Interviewer: An isoleucine on one of the target's helices lies at the heart of this site, near an exposed strand edge. The target is a KEOPS complex subunit from an unclassified Candidatus Bathyarchaeota archaeon.

Its sequence: MSLLHEAELRIRFEDRLKAEAILKALEPDNKTAPEGLTVEGYVSDSTLVVRVRTSLGVGTLLNTLDDLIICLSTADRCISDAVQSRSDSS

The starting minibinder: EPEREFSYKVKSLEEFEEFLEIIVHVFRKAVLNGIKALELRFFGNAVYLDYEDGEVYLYITDEEVKKNPEFRELPKEYKEKAKKILKELKQ

Computed backbone of the complex, before any changes:
């Protein structure tokens, strides 16, 4: 009998557009998830919501959440860098 | 229906503590990566961490404590660990 683990990660960003850009950056990896793991995301107001469901154990839940944190942070930095480059003030 | 799954999935204090360690680990990684506001919700909200405005809280519902009274104190201990992480990383 497989146990289903479920976690929900919610992160507020400055505005909806940033939250949606970060969600879009996460989407390519969702298709490569192994069988028994789903990662689903959406944006509500300026909050990114990511729900993880897995039957592959608590360790898989941890690794998935760790990867999400790293990917979120990387996307956030990339978006911030791109905005800074466009402003050309300095 | 969904709320009964927590009791089924975590049957010992040792398993519960392992789960709390995971929650705090993910929180630490989030703070290290510059996240300023975060909610982590597990088992349909039976256990959750809430971080915002430089404050962190870690909760277990009264419903789950009634079913598993031995689970009452560990979240308080791990909340203090999370608060220590915030203090250390803000230095």
């Amino acid at each position: 009998m497989s146990l289903l683990h479920e976690a929900e990660l919610r992160i507020r960003f400055e505005d909806r557009l940033k939250a949606e850009a970060i969600l879009k950056a996460l989407e390519p990896d969702n298709k490569t998830a192994p069988e028994g793991l789903t990662v689903e995301g959406y944006v509500s107001d300026s909050t990114l919501v990511v729900r993880v469901r897995t039957s592959l154990g608590v360790g898989t839940l941890l690794n998935t959440l760790d990867d999400l944190i790293i990917c979120l942070s990387t996307a956030d930095r990339c978006i911030s860098d791109a905005v800074q480059s466009r402003s050309d003030s300095s | 229906e969904p709320e009964r799954e927590f009791s089924y999935k975590v049957k010992s204090l040792e398993e519960f503590e392992e789960f709390l360690e995971i929650i705090v680990h993910v929180f630490r990684k989030a703070v290290l990566n510059g996240i300023k506001a975060l909610e982590l919700r597990f088992f349909g909200n039976a256990v959750y961490l809430d971080y915002e405005d430089g404050e962190v809280y870690l909760y277990i519902t009264d419903e789950e404590v009634k079913k598993n009274p031995e689970f009452r104190e560990l979240p308080k201990e791990y909340k203090e660990k999370a608060k220590k992480i915030l203090k250390e990383l803000k230095q």

How do they meet?

Designer: The binder's first helix covers that isoleucine, Ile69, and its first strand pairs with the target's. All structures and outcomes here are computed, with no experiment behind them.

Interviewer: Describe the change in predicted affinity from A37N with R41A. Ala37 grazes target Arg12, while Arg41 salt-bridges target Glu8 and sits near target Arg10.

Designer: It rises, making this variant the incumbent. Asn37 hydrogen-bonds to Arg12's backbone. Ala41 keeps the strand pairing, losing the salt bridge but also the like-charge neighbour. Either substitution could be responsible.

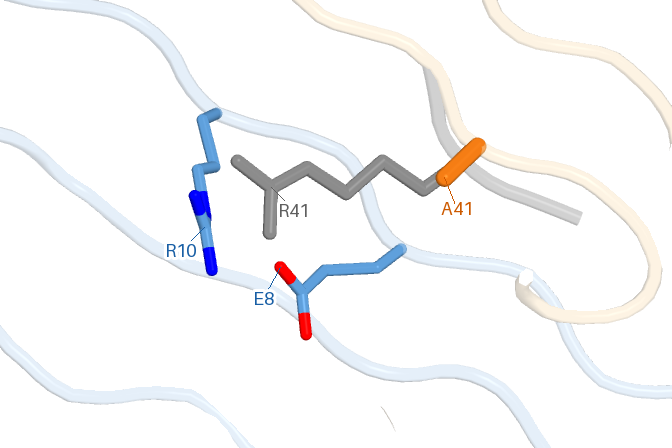
R41A beside target Glu8 and Arg10, with the old side chain gray, the new orange and target residues blue. The close-ups each come from a single predicted structure, whose polar contacts are dashed; only those that persist from model to model count as bonds in the text.

Interviewer: Ala30 touches target Ile69, and Phe42 contacts target Ala7, Leu61 and Leu65. Do A30V and F42Y favour binding or disfavour it?

Designer: Neither, the prediction suggests, so the incumbent stays. Val30 still touches Ile69. Tyr42 keeps Leu61, and its new hydrogen bond to target His5 may offset the lost packing.

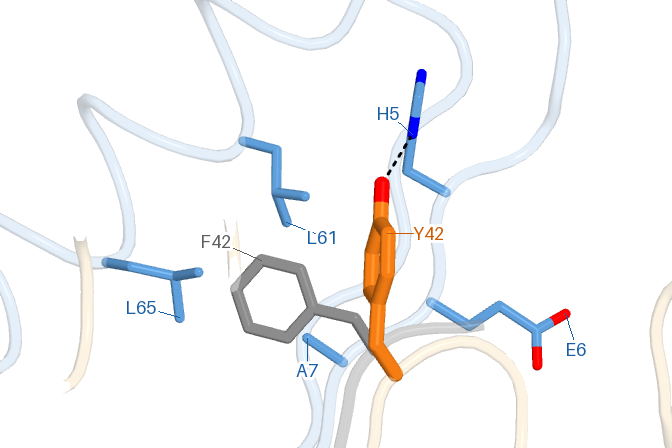
F42Y with target His5, Ala7, Leu61 and Leu65.

Interviewer: Asn37 holds target Arg12, and Leu38 rests against target Leu9 and Ile11. True or false: N37S with L38N strengthens binding.

Designer: False; predicted binding is far weaker, and no reliable complex emerges. A polar asparagine probably suits that hydrophobic patch poorly, though serine may also miss Arg12.

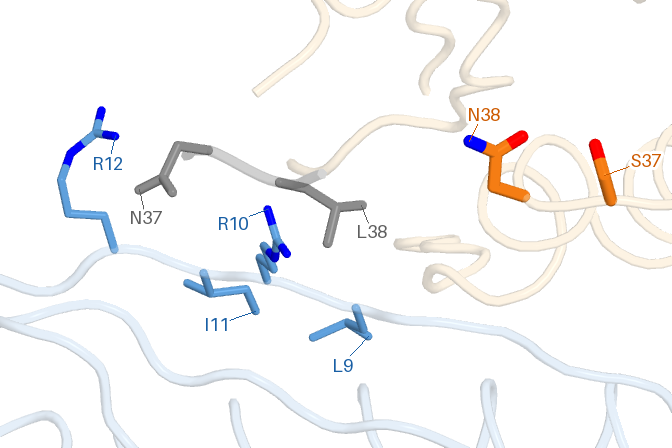
L38N and N37S overlaid on the earlier pose, near target Leu9 to Arg12.

Interviewer: How does predicted affinity respond to V26K and A41L? Val26 contacts target Leu65 and Ile69, and Ala41's backbone pairs with target Glu8.

Designer: It falls sharply, leaving the binder's placement uncertain. Burying lysine's charge among hydrophobic residues is the likelier cause, but Leu41 isn't cleared.

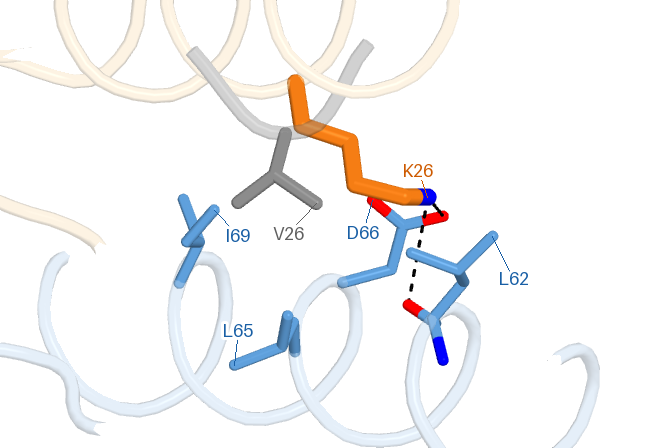
V26K among target Leu62, Leu65, Asp66 and Ile69.

Interviewer: Phe19 touches target His5 and Val58, while Ile35 meets target Ile11, Ile69 and Leu72. Do F19L and I35Q help or hinder?

Designer: Neither, as modelled, and they aren't kept. Leu19 only brushes Val58. Gln35 leaves Ile69 but hydrogen-bonds to target Ser73 and Asp76, perhaps compensating.

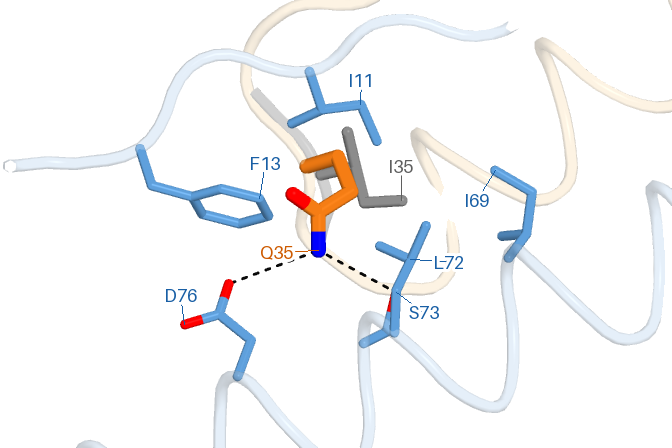
I35Q with target Ile11, Ile69, Leu72, Ser73 and Asp76.

Interviewer: True or false: E1Y with F19I strengthens binding. Glu1 salt-bridges target Arg10 near like-charged Glu8, and Phe19 touches target His5 and Val58.

Designer: False; predicted binding is essentially unchanged, so the incumbent stands. Tyr1 lies against target Arg51, and Ile19 makes no lasting contact. Gains and losses may cancel.

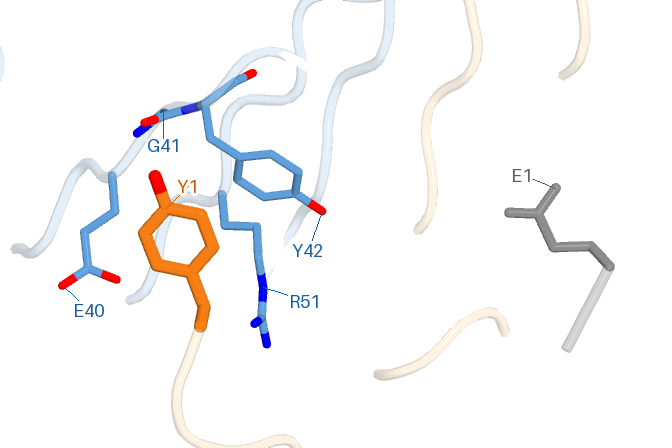
E1Y near target Glu40, Tyr42 and Arg51, with the old binder overlaid on the new pose.

Interviewer: Describe the predicted effect of E3F and Y8R. Glu3 has no stable partner, and Tyr8 leans on target Leu3 and His5.

Designer: Predicted affinity rises, and this variant becomes the incumbent. Phe3 lies against target Arg51, a pairing that suits aromatic rings. Arg8 keeps Leu3 and hydrogen-bonds to His5 and the backbone of target Leu4. Both plausibly contribute.

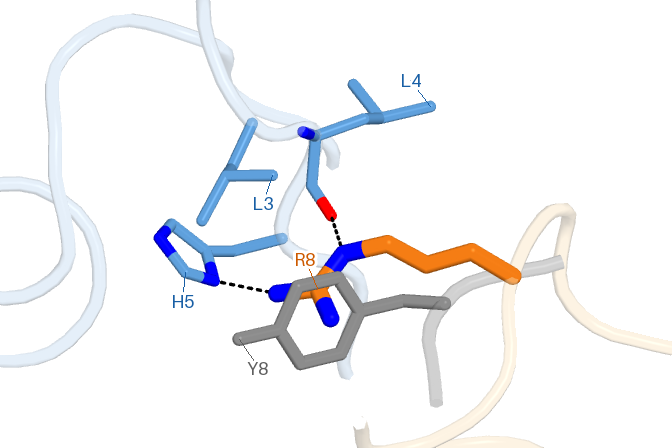
Y8R beside target Leu3, Leu4 and His5.

Interviewer: Ile22 now just grazes target Val58 and Leu62, and Val26 contacts target Leu65 and Ile69. Do I22V and V26I favour binding?

Designer: They disfavour it in the prediction. Yet Val22 meets Leu62, and Ile26 adds Leu62 and target Asp66. The contacts don't explain the decline.

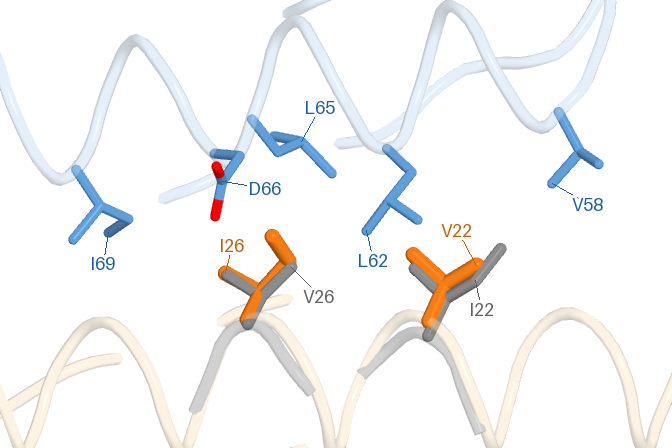
V26I and I22V facing target Val58, Leu62, Leu65, Asp66 and Ile69.

Interviewer: Pro2 holds nothing on the target, while Ser7 makes a backbone hydrogen bond with target Glu6. True or false: P2N with S7E strengthens binding.

Designer: False; predicted binding gets much weaker, with no trustworthy pose. Glu7 may repel Glu6, although losing proline could also loosen the loop.

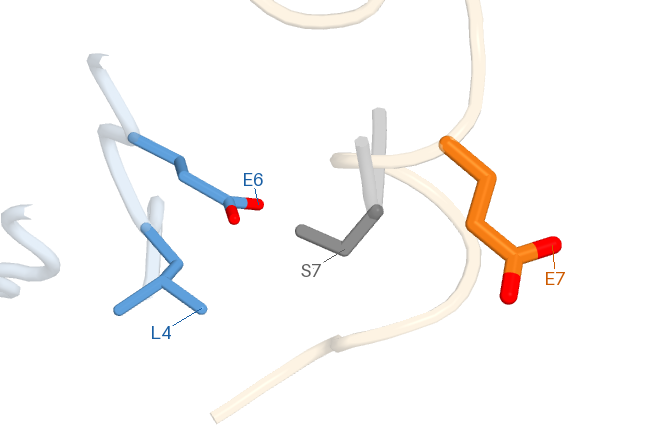
S7E near target Leu4 and Glu6.

Interviewer: What happens to predicted affinity when S7E accompanies I22V? Ser7 bonds to target Glu6, and Ile22 skims target Val58 and Leu62.

Designer: It falls steeply, again without a dependable complex. Val22 allowed a pose earlier, so suspicion rests on the shared substitution, S7E.

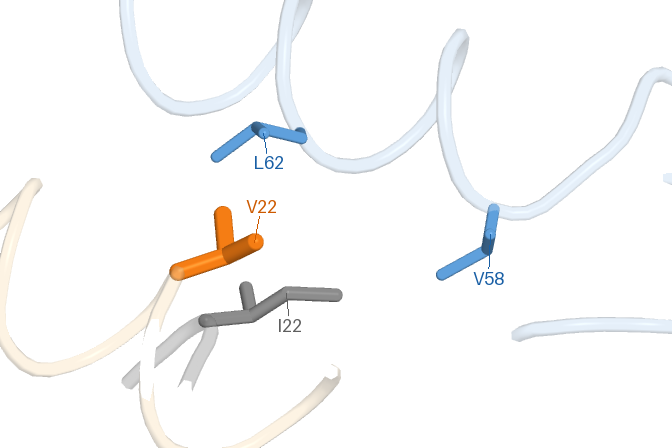
I22V overlaid on the earlier pose, beside target Val58 and Leu62.

Interviewer: Lys29 stretches across target Asp66, Ile69 and Ile70, and Lys79 has no regular target contact. Do K29R and K79L favour binding or disfavour it?

Designer: They strongly disfavour it, by prediction, and the placement becomes unreliable. Arginine's broader tip may fit badly, or Leu79 may disturb the binder itself.

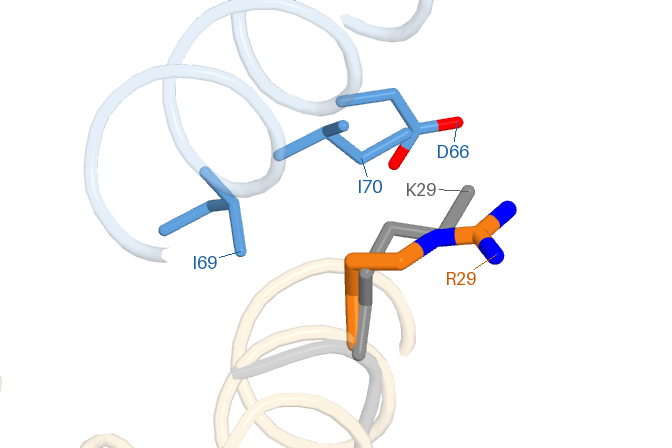
K29R with target Asp66, Ile69 and Ile70.

Interviewer: True or false: F3L with E15K strengthens binding. Phe3 rests on target Arg51, and Glu15 lightly touches target Leu3 and His5.

Designer: False; predicted binding is far weaker. Neither new residue holds the target, and binder Arg8 and Phe19 both lose His5. The missing ring may matter, or Lys15 may unsettle Arg8.

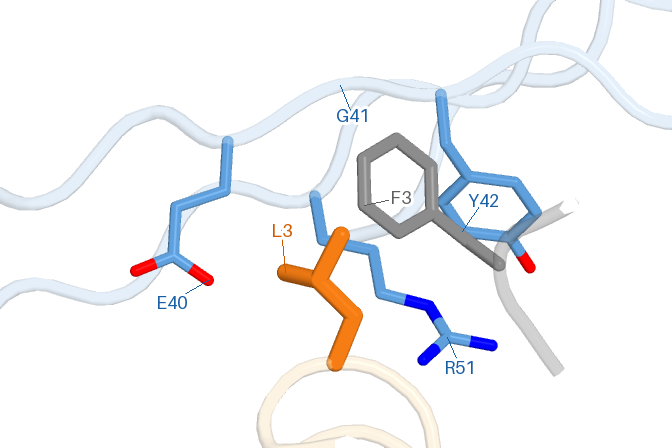
F3L near target Glu40, Tyr42 and Arg51, with the old binder overlaid on the new pose.

Interviewer: Describe the change in predicted affinity from A30Q and A41S. Ala30 touches target Ile69, and Ala41 pairs with target Glu8.

Designer: It drops a long way, and no convincing pose remains. Valine was tolerated at position 30, so glutamine may be too long or polar there. Serine's share is unknown.

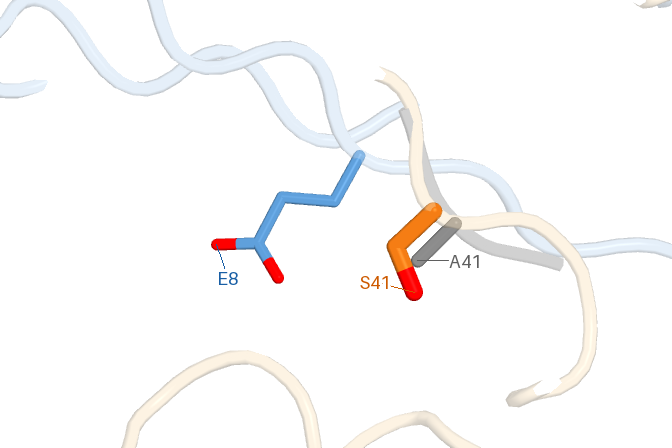
A41S beside target Glu8.

Interviewer: Lys29 spans target Asp66, Ile69 and Ile70, and Phe42 contacts target Ala7, Leu61 and Leu65. Do K29M and F42M help or hinder?

Designer: They hinder predicted binding. Met29 retains only Ile70, and Met42 only Ala7. Losing the charge near Asp66 or the ring against Leu61 could each account for it.

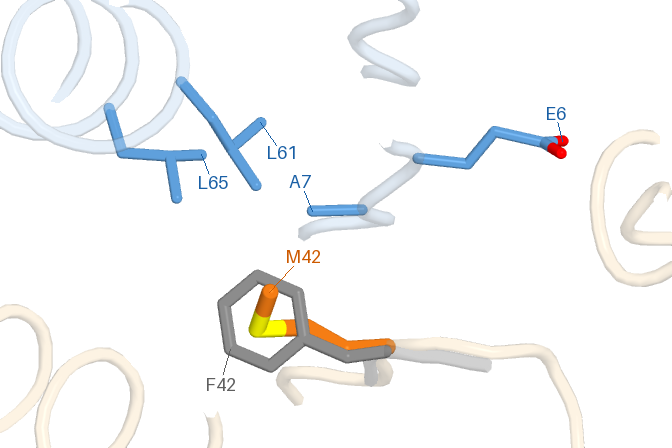
F42M with target Ala7, Leu61 and Leu65.

Interviewer: Phe6 lies on target Glu6 and Ala7, and Ala41 pairs with target Glu8. True or false: F6Y with A41R strengthens binding.

Designer: False; predicted binding weakens greatly, with no credible complex. Arg41 could repel target Arg10, but the starting design accommodated it, so tyrosine's hydroxyl is also suspect.

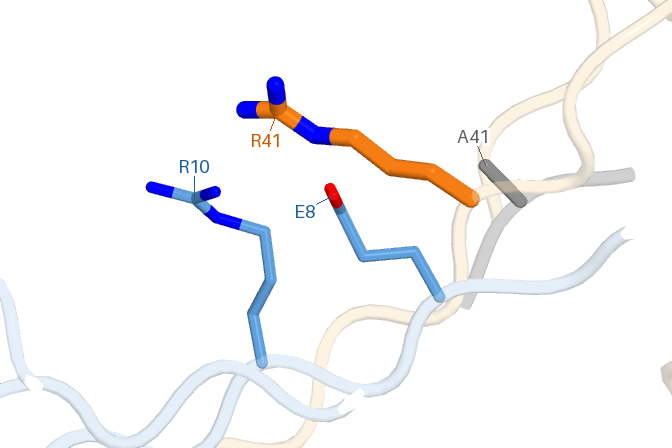
A41R beside target Glu8 and Arg10.

Interviewer: How does predicted affinity shift with F19S and A30V? Phe19 now reaches target His5, Val58 and Leu61, and Ala30 touches target Ile69.

Designer: It falls. Ser19 loses those contacts, and Val30 keeps Ile69 while binder Ile35 loses it. Earlier variants tolerated Val30, and leucine or isoleucine at 19, so hydrophobic bulk at 19 probably matters.

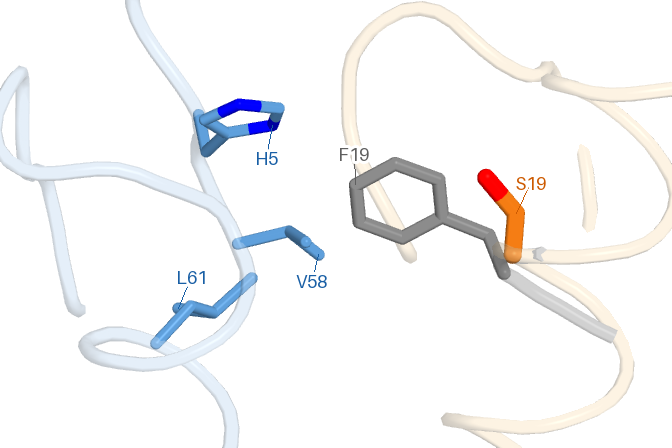
F19S with target His5, Val58 and Leu61.

Interviewer: Arg8 engages target Leu3, Leu4 and His5, and Glu52 salt-bridges target Arg12. Do R8K and E52K favour binding or disfavour it?

Designer: They're predicted to disfavour it. Lys8 merely brushes Leu4, and Lys52 has no partner. Lysine probably can't reproduce arginine's hydrogen bonds, and reversing the charge at 52 forfeits the salt bridge.

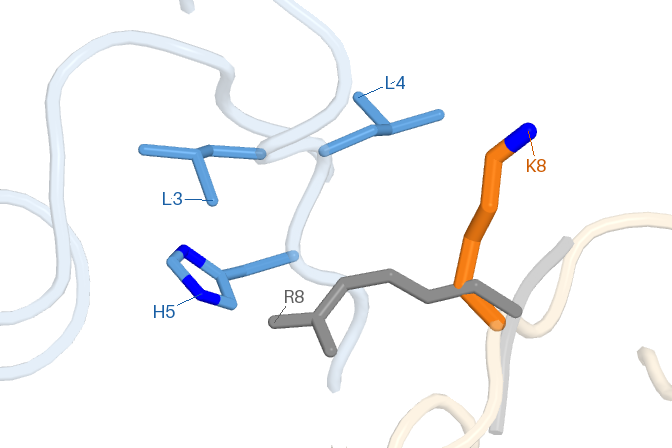
R8K beside target Leu3, Leu4 and His5.

Interviewer: Which design comes out best?

Designer: The incumbent, carrying E3F, Y8R, A37N and R41A. It is predicted to bind better than the start, with a confidently modelled interface.

Its sequence: EPFREFSRKVKSLEEFEEFLEIIVHVFRKAVLNGIKNLELAFFGNAVYLDYEDGEVYLYITDEEVKKNPEFRELPKEYKEKAKKILKELKQ

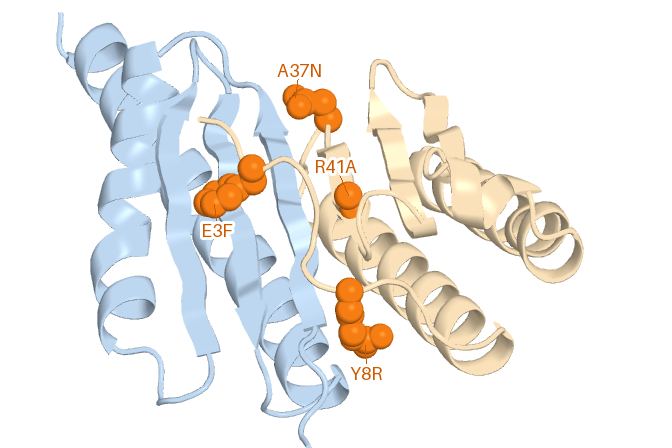
The final complex, with the target pale blue, the binder pale orange and changed side chains as orange spheres.

Interviewer: What does this target want from a binder?

Designer: The predictions favour hydrophobic binder residues against the target's helix: a bulky one at 19, valine at 26, a small one at 30 and an aromatic ring at 42, with Lys29 beside target Asp66. Along the strand, they favour backbone pairing through 39 and 41 and hydrophobic Leu38, with Asn37 and Glu52 holding target Arg12. Near the binder's N-terminus, they favour Phe3 against target Arg51 and Arg8 bonding to target Leu4 and His5.

They argue against an acid at 7 and against polar or charged side chains at 26, 30 and 38. Because the substitutions came in pairs, each individual preference remains an inference.